# A minibinder against a Vibrio relaxase-domain protein

A loop leucine stood out at the site, touched by two of the binder's helices and one of its loops. It belonged to the target, a relaxase/mobilization nuclease domain-containing protein from Vibrio parahaemolyticus.

Target sequence: KRWFLMLVKFFKPTASKGVTGGIDYLLGDKNRSEKPELLSGNPDVTRQLLHNSTFKNAYTTGCLSFAKEESDISKELQSNLMQSFEETLMSGLDASQYDCVWIKHTDKDGRLELNFHIVNTELNTGKRLQPYIHKFDMPRIETWKSLQNDLHQLSDPNAPERKRTLQLGNNNKKRNEVQAEIHNYLEECWIHNEINNRNDLINELNNLGIEITRTTKKAITIKVPEFEKPIRLKGELYNDNLEPCEKQIERQENRQREHDKEREQRIESNRSKLETLNQKIAEHRRKKYQPNAEEKYEVESIIDGSITSDFDTDLSVRLEHLESDNELLHEFISRVRESDKKPRWESNTLFDKEAAKEQLKR

Starting 84-residue minibinder: MLRNAYAIFKSQLETLAALAGVSEEEFDEFMGVDDPEDVLEERKEEILERAEEFIEEVKKSGVSPFLEKVFKNILEDFKETLER

Predicted structure:
């Protein structure tokens, strides 16, 4: 089975392409091998909401991106990932409070992208909605991503592909064939417990009438009459500490069990962390978007104080600039009181300094 | 012309109504279940009147000023399309 590797990307808004630039780009046919597929939402309404927005940065876009090898995941898993992501990103909001459109892309190489578009206006109040502010939300989204990657990963990582396998050099074909025949015979003996240590292996070579010219910790060199030059047999089978096949298999199984235990511990830890982070943003959003609440100047301190994780999963993310551009400084004055983008599949890293700065100005 | 304009408008109106808490049954009651392909020129004033009445009823339910503006703008776009 294979590693599940999903990336989360947030795109830079492009004000120069008009307020509908994001949704129009995601639905456009230009330069795509397959037509975009609308999965959910009504873009005609999305465009109307955008035209009526008073905010400079009217929308948030991004995607769930998969490697080519992972682009054959079921429609059910795709739907579950989109639902889980949306619930995480929009924690504390009912579906009636925001507009979200999902659009499927498949690129030239067959890579799957599940794109989202969210209007940056909360619909019950008309107030500015910021689905993602990198400095404050990155830990939460990364936690969600890590959790999903662990939940869908195989318990059996790439099997140790025949570590006991003969290591062939750049020899000619006949030499490699002879070497492989000898190796295969010895390996069968090892699998069937006729060889259980190095001495057994040496005895079996002697029984074959094969001269051993040298032994080292990691290799056995043999002389075969067909060739003037000795053949150096390398691989785990030829180590001086060779042990019975069953014991090596048992050791590999123990390592796999320890790996699986660590994944389960990560899942438990990440579930708890995600729940806490989601609750904090949900509480903030419930207070901000109460139907009859007076508009009040807000301080982002409750989000800021609970987000201390500083990690990067697959793409480089730089956090140092967000601390210097802290939105709380902009909010101080108010106390007295949220981008043409190249094709979406040529995405930015999870951290985009320009996108983060634009979101903070919202 | 009328069919396409009505199809787009009805879709927009239904979606916005759902965001404002209006059920599919309630929407169908006010706007009717007419297939856009069956909409004839002589019915355009009837359709517009139903839409205006529906939007007014939704406004009474207490939608945000933002959504009120959106409802107004889609109605005006529809009216302009009908007049041209």
């Amino acid at each position: 089975k294979r590693w599940f590797l999903m990336l989360v990307k947030f795109f830079k808004p492009t004000a120069s392409k008009g307020v509908t630039g994001g949704i129009d780009y995601l639905l456009g046919d230009k330069n795509r091998s397959e037509k975009p597929e609308l999965l959910s939402g009504n873009p005609d309404v999305t465009r109307q909401l955008l035209h009526n927005s008073t905010f400079k940065n009217a929308y948030t876009t991004g995607c769930l991106s998969f490697a080519k090898e992972e682009s054959d995941i079921s429609k059910e898993l795709q739907s579950n990932l989109m639902q889980s992501f949306e619930e995480t990103l929009m924690s504390g909001l009912d579906a009636s409070q925001y507009d979200c459109v999902w659009i499927k892309h498949t690129d030239k190489d067959g890579r799957l992208e599940l794109n989202f578009h969210i209007v940056n206006t909360e619909l019950n109040t008309g107030k500015r909605l910021q689905p993602y502010i990198h400095k404050f939300d990155m830990p939460r989204i990364e936690t969600w991503k890590s959790l999903q990657n662990d939940l869908h990963q195989l318990s059996d990582p790439n099997a140790p592909e025949r570590k006991r396998t003969l290591q062939l050099g750049n020899n000619n074909k006949k030499r490699n064939e002879v070497q492989a025949e000898i190796h295969n015979y010895l390996e069968e003996c090892w699998i069937h417990n006729e060889i259980n240590n190095r001495n057994d292996l040496i005895n079996e070579l002697n029984n074959l009438g094969i001269e051993i010219t040298r032994t080292t910790k990691k290799a056995i060199t043999i002389k075969v009459p067909e060739f003037e030059k000795p053949i150096r047999l390398k691989g785990e089978l030829y180590n001086d500490n060779l042990e019975p096949c069953e014991k090596q298999i048992e050791r590999q199984e123990n390592r796999q069990r320890e790996h699986d235990k660590e994944r389960e511990q990560r899942i438990e830890s990440n579930r708890s962390k995600l729940e806490t982070l989601n609750q904090k943003i949900a509480e903030h959003r419930r207070k901000k978007y109460q139907p009859n609440a007076e508009e009040k100047y807000e301080v982002e301190s409750i989000i800021d104080g609970s987000i201390t994780s500083d990690f990067d999963t697959d793409l480089s993310v730089r956090l140092e600039h967000l601390e210097s551009d802290n939105e709380l400084l902009h909010e101080f004055i108010s106390r007295v009181r949220e981008s043409d983008k190249k094709p979406r599949w040529e995405s930015n890293t999870l951290f985009d300094k320009e996108a983060a700065k634009e979101q903070l100005k919202r | 012309m009328l069919r396409n304009a009505y199809a787009i408008f009805k879709s927009q109106l239904e979606t916005l109504a759902a965001l404002a808490g209006v059920s599919e049954e309630e929407f169908d009651e006010f706007m009717g279940v007419d297939d856009p392909e069956d909409v004839l020129e002589e019915r355009k004033e009837e359709i517009l009147e139903r839409a205006e009445e529906f939007i007014e009823e939704v406004k009474k339910s207490g939608v945000s000023p933002f959504l009120e503006k959106v409802f107004k703008n889609i109605l005006e776009d529809f009216k302009e399309t009908l007049e041209r």

All structures and effects on binding were computed, not measured. Binder helix 1 lay against target N42, D44 and V45 and reached S96 and that leucine, L123. Helix 4 covered target Q48, L49, N52 and the L123 loop. Each step mutated the parent sequence, meaning the best design so far.

## Helices 1 and 4

In step 1, L19->K + D34->Y raised predicted affinity sharply. Binder L19 had rested against target S96 and L123. In a shifted pose, lysine kept both contacts and hydrogen-bonded to the target backbone at A95 and Y98. Its long, amine-tipped chain probably suited this partly polar patch, although a contribution from binder position 34, away from the interface, could not be excluded. Both mutations were carried forward.

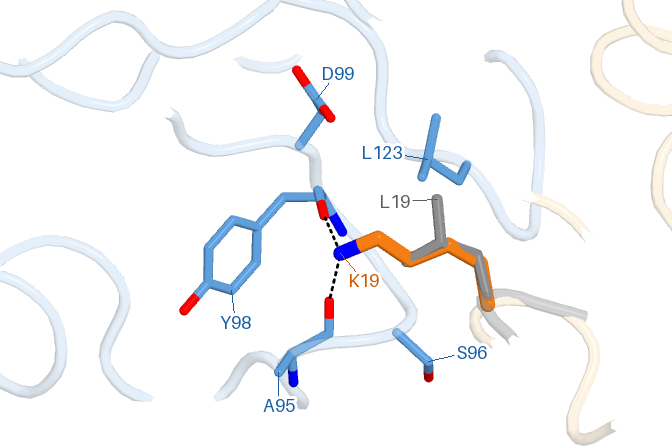
L19->K near target A95, S96, Y98, D99 and L123, with the old binder superposed on the new pose (old side chain gray, new orange, target residues blue). The close-ups each come from a single predicted structure, whose polar contacts are dashed; only those that persist from model to model count as bonds in the text.

Step 2, K60->P + I74->M, was predicted to weaken binding. Methionine lay against target Q48 as isoleucine had, and binder position 60 made no lasting contact. Proline may have disturbed helix 3, but the two effects were not separated.

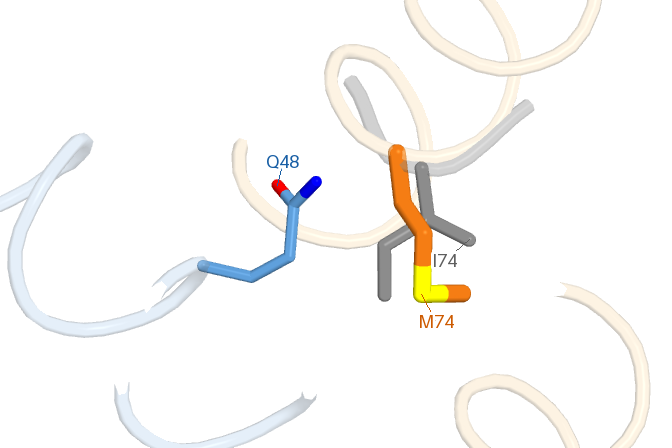
I74->M beside target Q48.

With L16->E + V22->A in step 3, the modelled interface deteriorated greatly, and the binder could not be placed reliably. Binder L16 had only grazed target V45 and L49, while V22 had no steady partner. A carboxylate was plausibly unwelcome beside those hydrophobic side chains.

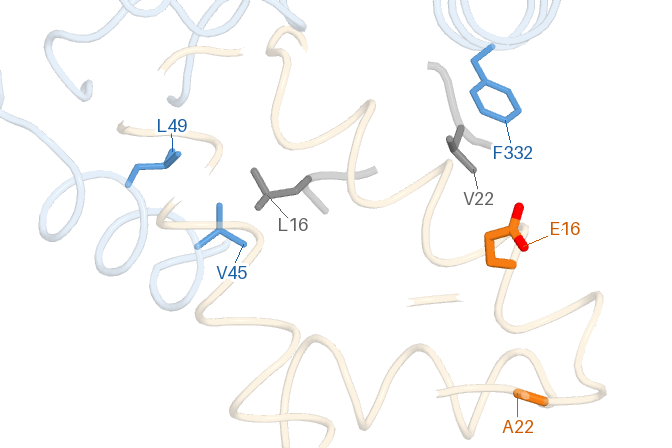
L16->E + V22->A overlaid on the parent pose, with target V45, L49 and F332.

Step 4 introduced A20->E + N73->P, and predicted affinity fell steeply, leaving no dependable pose. Binder A20 had lain outside the interface, whereas N73 had hydrogen-bonded to target N52. Proline could not supply that bond and probably distorted helix 4.

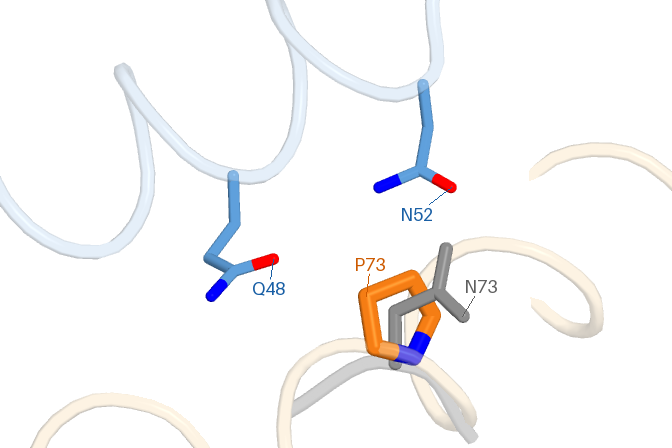
N73->P overlaid on the parent pose, with target Q48 and N52.

## Around target N42, D44 and N52

Q12->M + E26->T, in step 5, left predicted affinity about level. Methionine preserved the packing against target D44 and V45 but gave up glutamine's hydrogen bond to the D44 backbone, suggesting that this bond mattered little. Binder position 26 stayed clear of the target, and the parent sequence was retained.

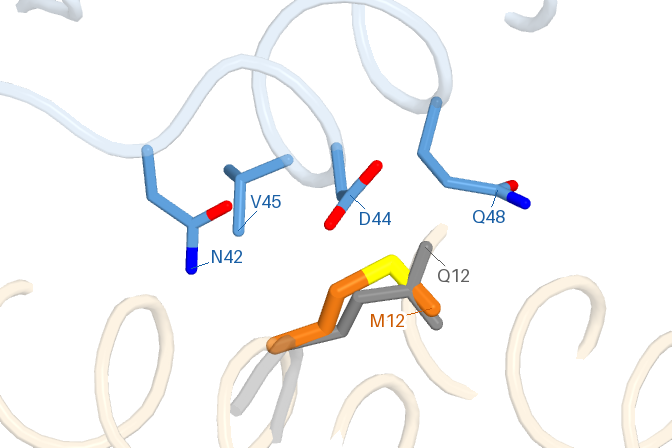
Q12->M among target N42, D44, V45 and Q48.

In step 6, T15->Q + N73->H greatly decreased predicted affinity. Binder Q15 still hydrogen-bonded to target N42 but lacked threonine's contact with V45. Binder H73 bonded to target Q48 instead of N52, which it still touched, and binder I8 lost contact with target D44. Either larger side chain may have unsettled a close fit.

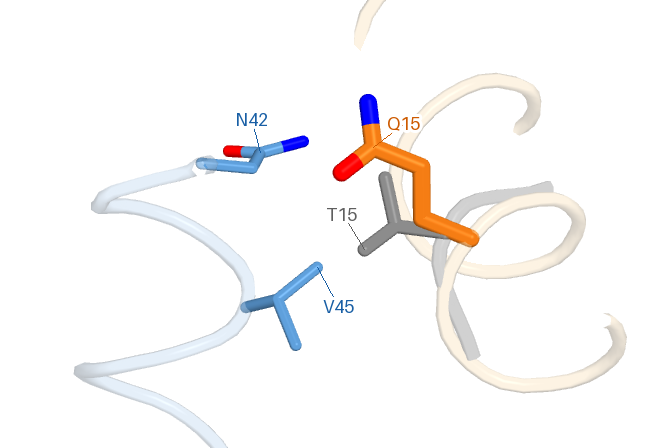
T15->Q beside target N42 and V45.

Step 7 tested F66->W + D77->S, and the modelled interface deteriorated. Tryptophan kept phenylalanine's contacts with target L49, N52, T121, L123 and G126, adding hydrogen bonds to N52. Serine, however, only brushed target Q48, to which aspartate had hydrogen-bonded. Binder N73 also lost its bond to target N52, and binder S64 its packing against target T125. The bulkier ring, the shorter serine or both could have been responsible.

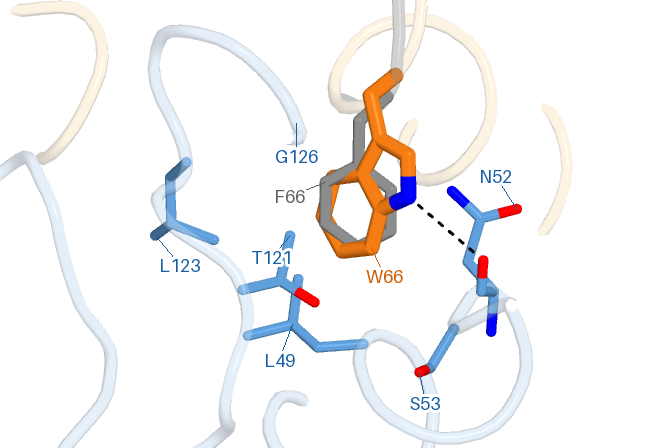
F66->W among target L49, N52, S53, T121, L123 and G126.

After A20->E + K69->R in step 8, predicted affinity was essentially unchanged, and neither mutation was kept. The pose shifted, with arginine hydrogen-bonding to the backbone of target N52, a residue lysine had simply leaned against. Binder E20 skimmed target N124, and its apparent tolerance here pointed to proline as the likelier problem in step 4.

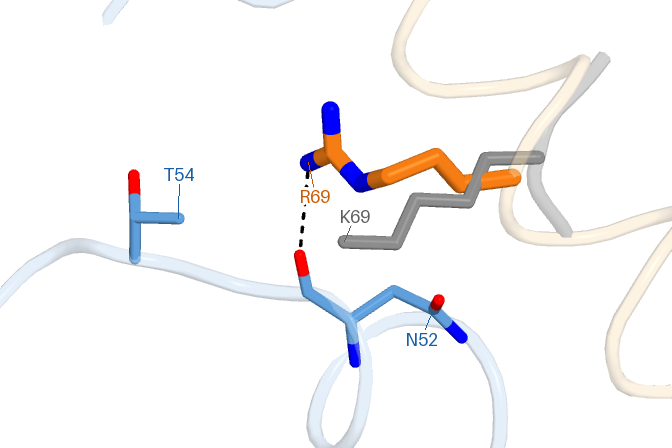
K69->R near target N52 and T54, with the old binder superposed on the new pose.

## The hydrophobic surface around target L49

Step 9, S23->T + F66->E, was predicted to weaken binding severely, and no credible arrangement of the complex emerged. Binder S23 had made no steady contact, but F66 had nestled between target L49 and the L123 loop. Replacing its ring with a charge probably removed central hydrophobic packing.

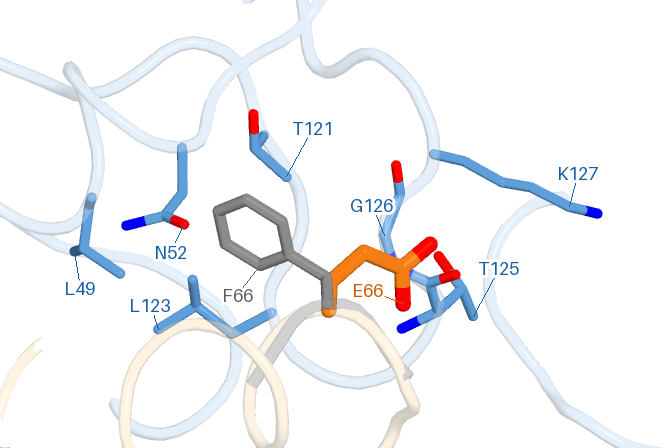
F66->E overlaid on the parent pose, with target L49, N52, T121, L123, T125, G126 and K127.

With L16->Q + E25->A in step 10, predicted affinity fell far, and the binder's placement became uncertain. Binder E25 had been outside the interface. Together with step 3, this suggested that position 16 needed a nonpolar side chain despite its light contact with target V45 and L49, although it was never mutated alone.

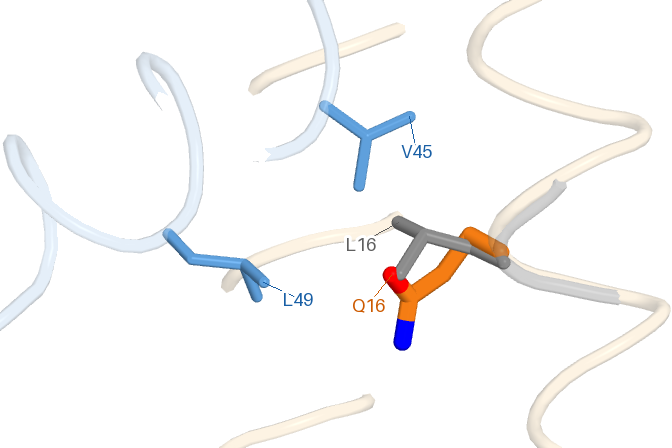
L16->Q overlaid on the parent pose, with target V45 and L49.

## Target Q48 and the periphery

In step 11, V63->I + I74->T increased predicted affinity. Threonine, branched like isoleucine, kept the packing against target Q48 and added a hydrogen bond, plausibly a better match for an amide. Binder K19 meanwhile gained a salt bridge with target D99 and lost its contacts with A95 and S96. Binder position 63 had no steady partner, though its share of the gain was unresolved. Both mutations entered the parent sequence.

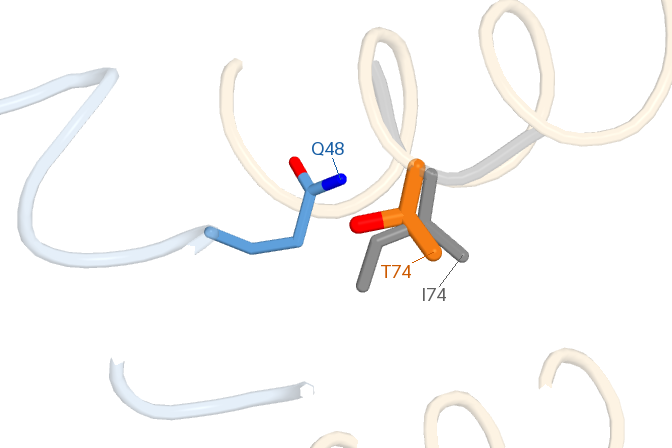
I74->T beside target Q48, with the old binder superposed on the new pose.

Step 12, Q12->M + G62->K, made little difference to predicted affinity and was not adopted. Methionine again forfeited the backbone bond to target D44, this time touching Q48 as well as D44 and V45. Binder D77 lost its bond to target Q48, and binder position 62 remained out of contact.

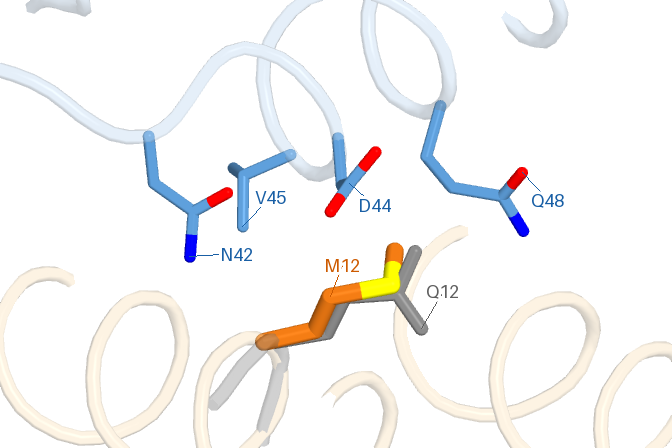
Q12->M with target N42, D44, V45 and Q48.

With E24->Q + V33->K in step 13, the modelled interface improved, and both mutations were kept. Neither binder position, in helix 2 and a loop respectively, steadily touched the target before or after, so the contacts did not explain the gain.

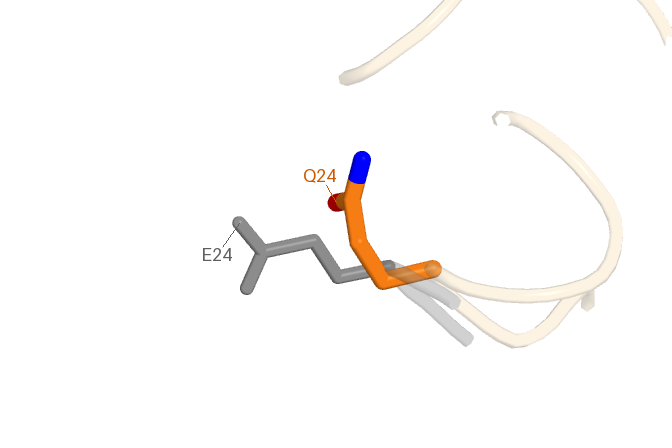
E24->Q, with no target residue near enough to be drawn.

## The interface as a whole

Step 13 gave the best design, far above the start in predicted affinity and with a confidently modelled interface. It carried L19->K + E24->Q + V33->K + D34->Y + V63->I + I74->T.

Final sequence: MLRNAYAIFKSQLETLAAKAGVSQEEFDEFMGKYDPEDVLEERKEEILERAEEFIEEVKKSGISPFLEKVFKNTLEDFKETLER

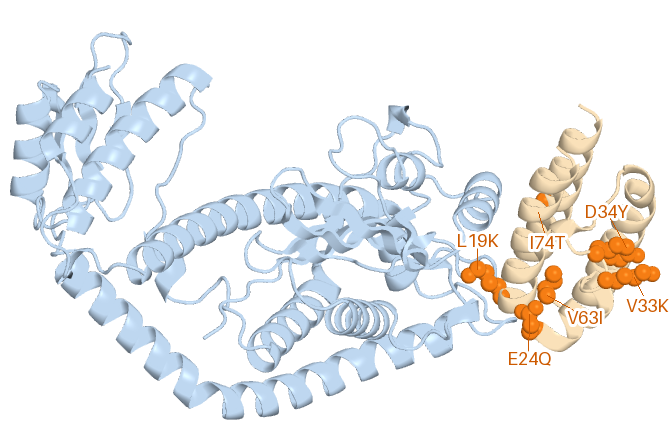
The final complex, with the target pale blue, the binder pale orange and side chains that differ from the start as orange spheres.

The predictions favored a hydrophobic center bordered by polar contacts, although paired mutations made each assignment an inference. At the center, binder F66, L67, V70 and L16 covered target V45, L49 and L123. Around it, compact hydrogen-bonding side chains were preferred: binder S11 and T15 for target N42, binder N73 for target N52, and binder T74 and D77 for target Q48. Lysine was favored at binder position 19, where it reached the target's Y98 backbone and D99 carboxylate.

Methionine at binder position 12 and arginine at 69 were tolerated without evident benefit. The predictions disfavored variants with polar residues at 16, glutamate at 66 or proline within helices 3 and 4, as well as those pairing larger residues at 15 and 73, or tryptophan at 66 with serine at 77.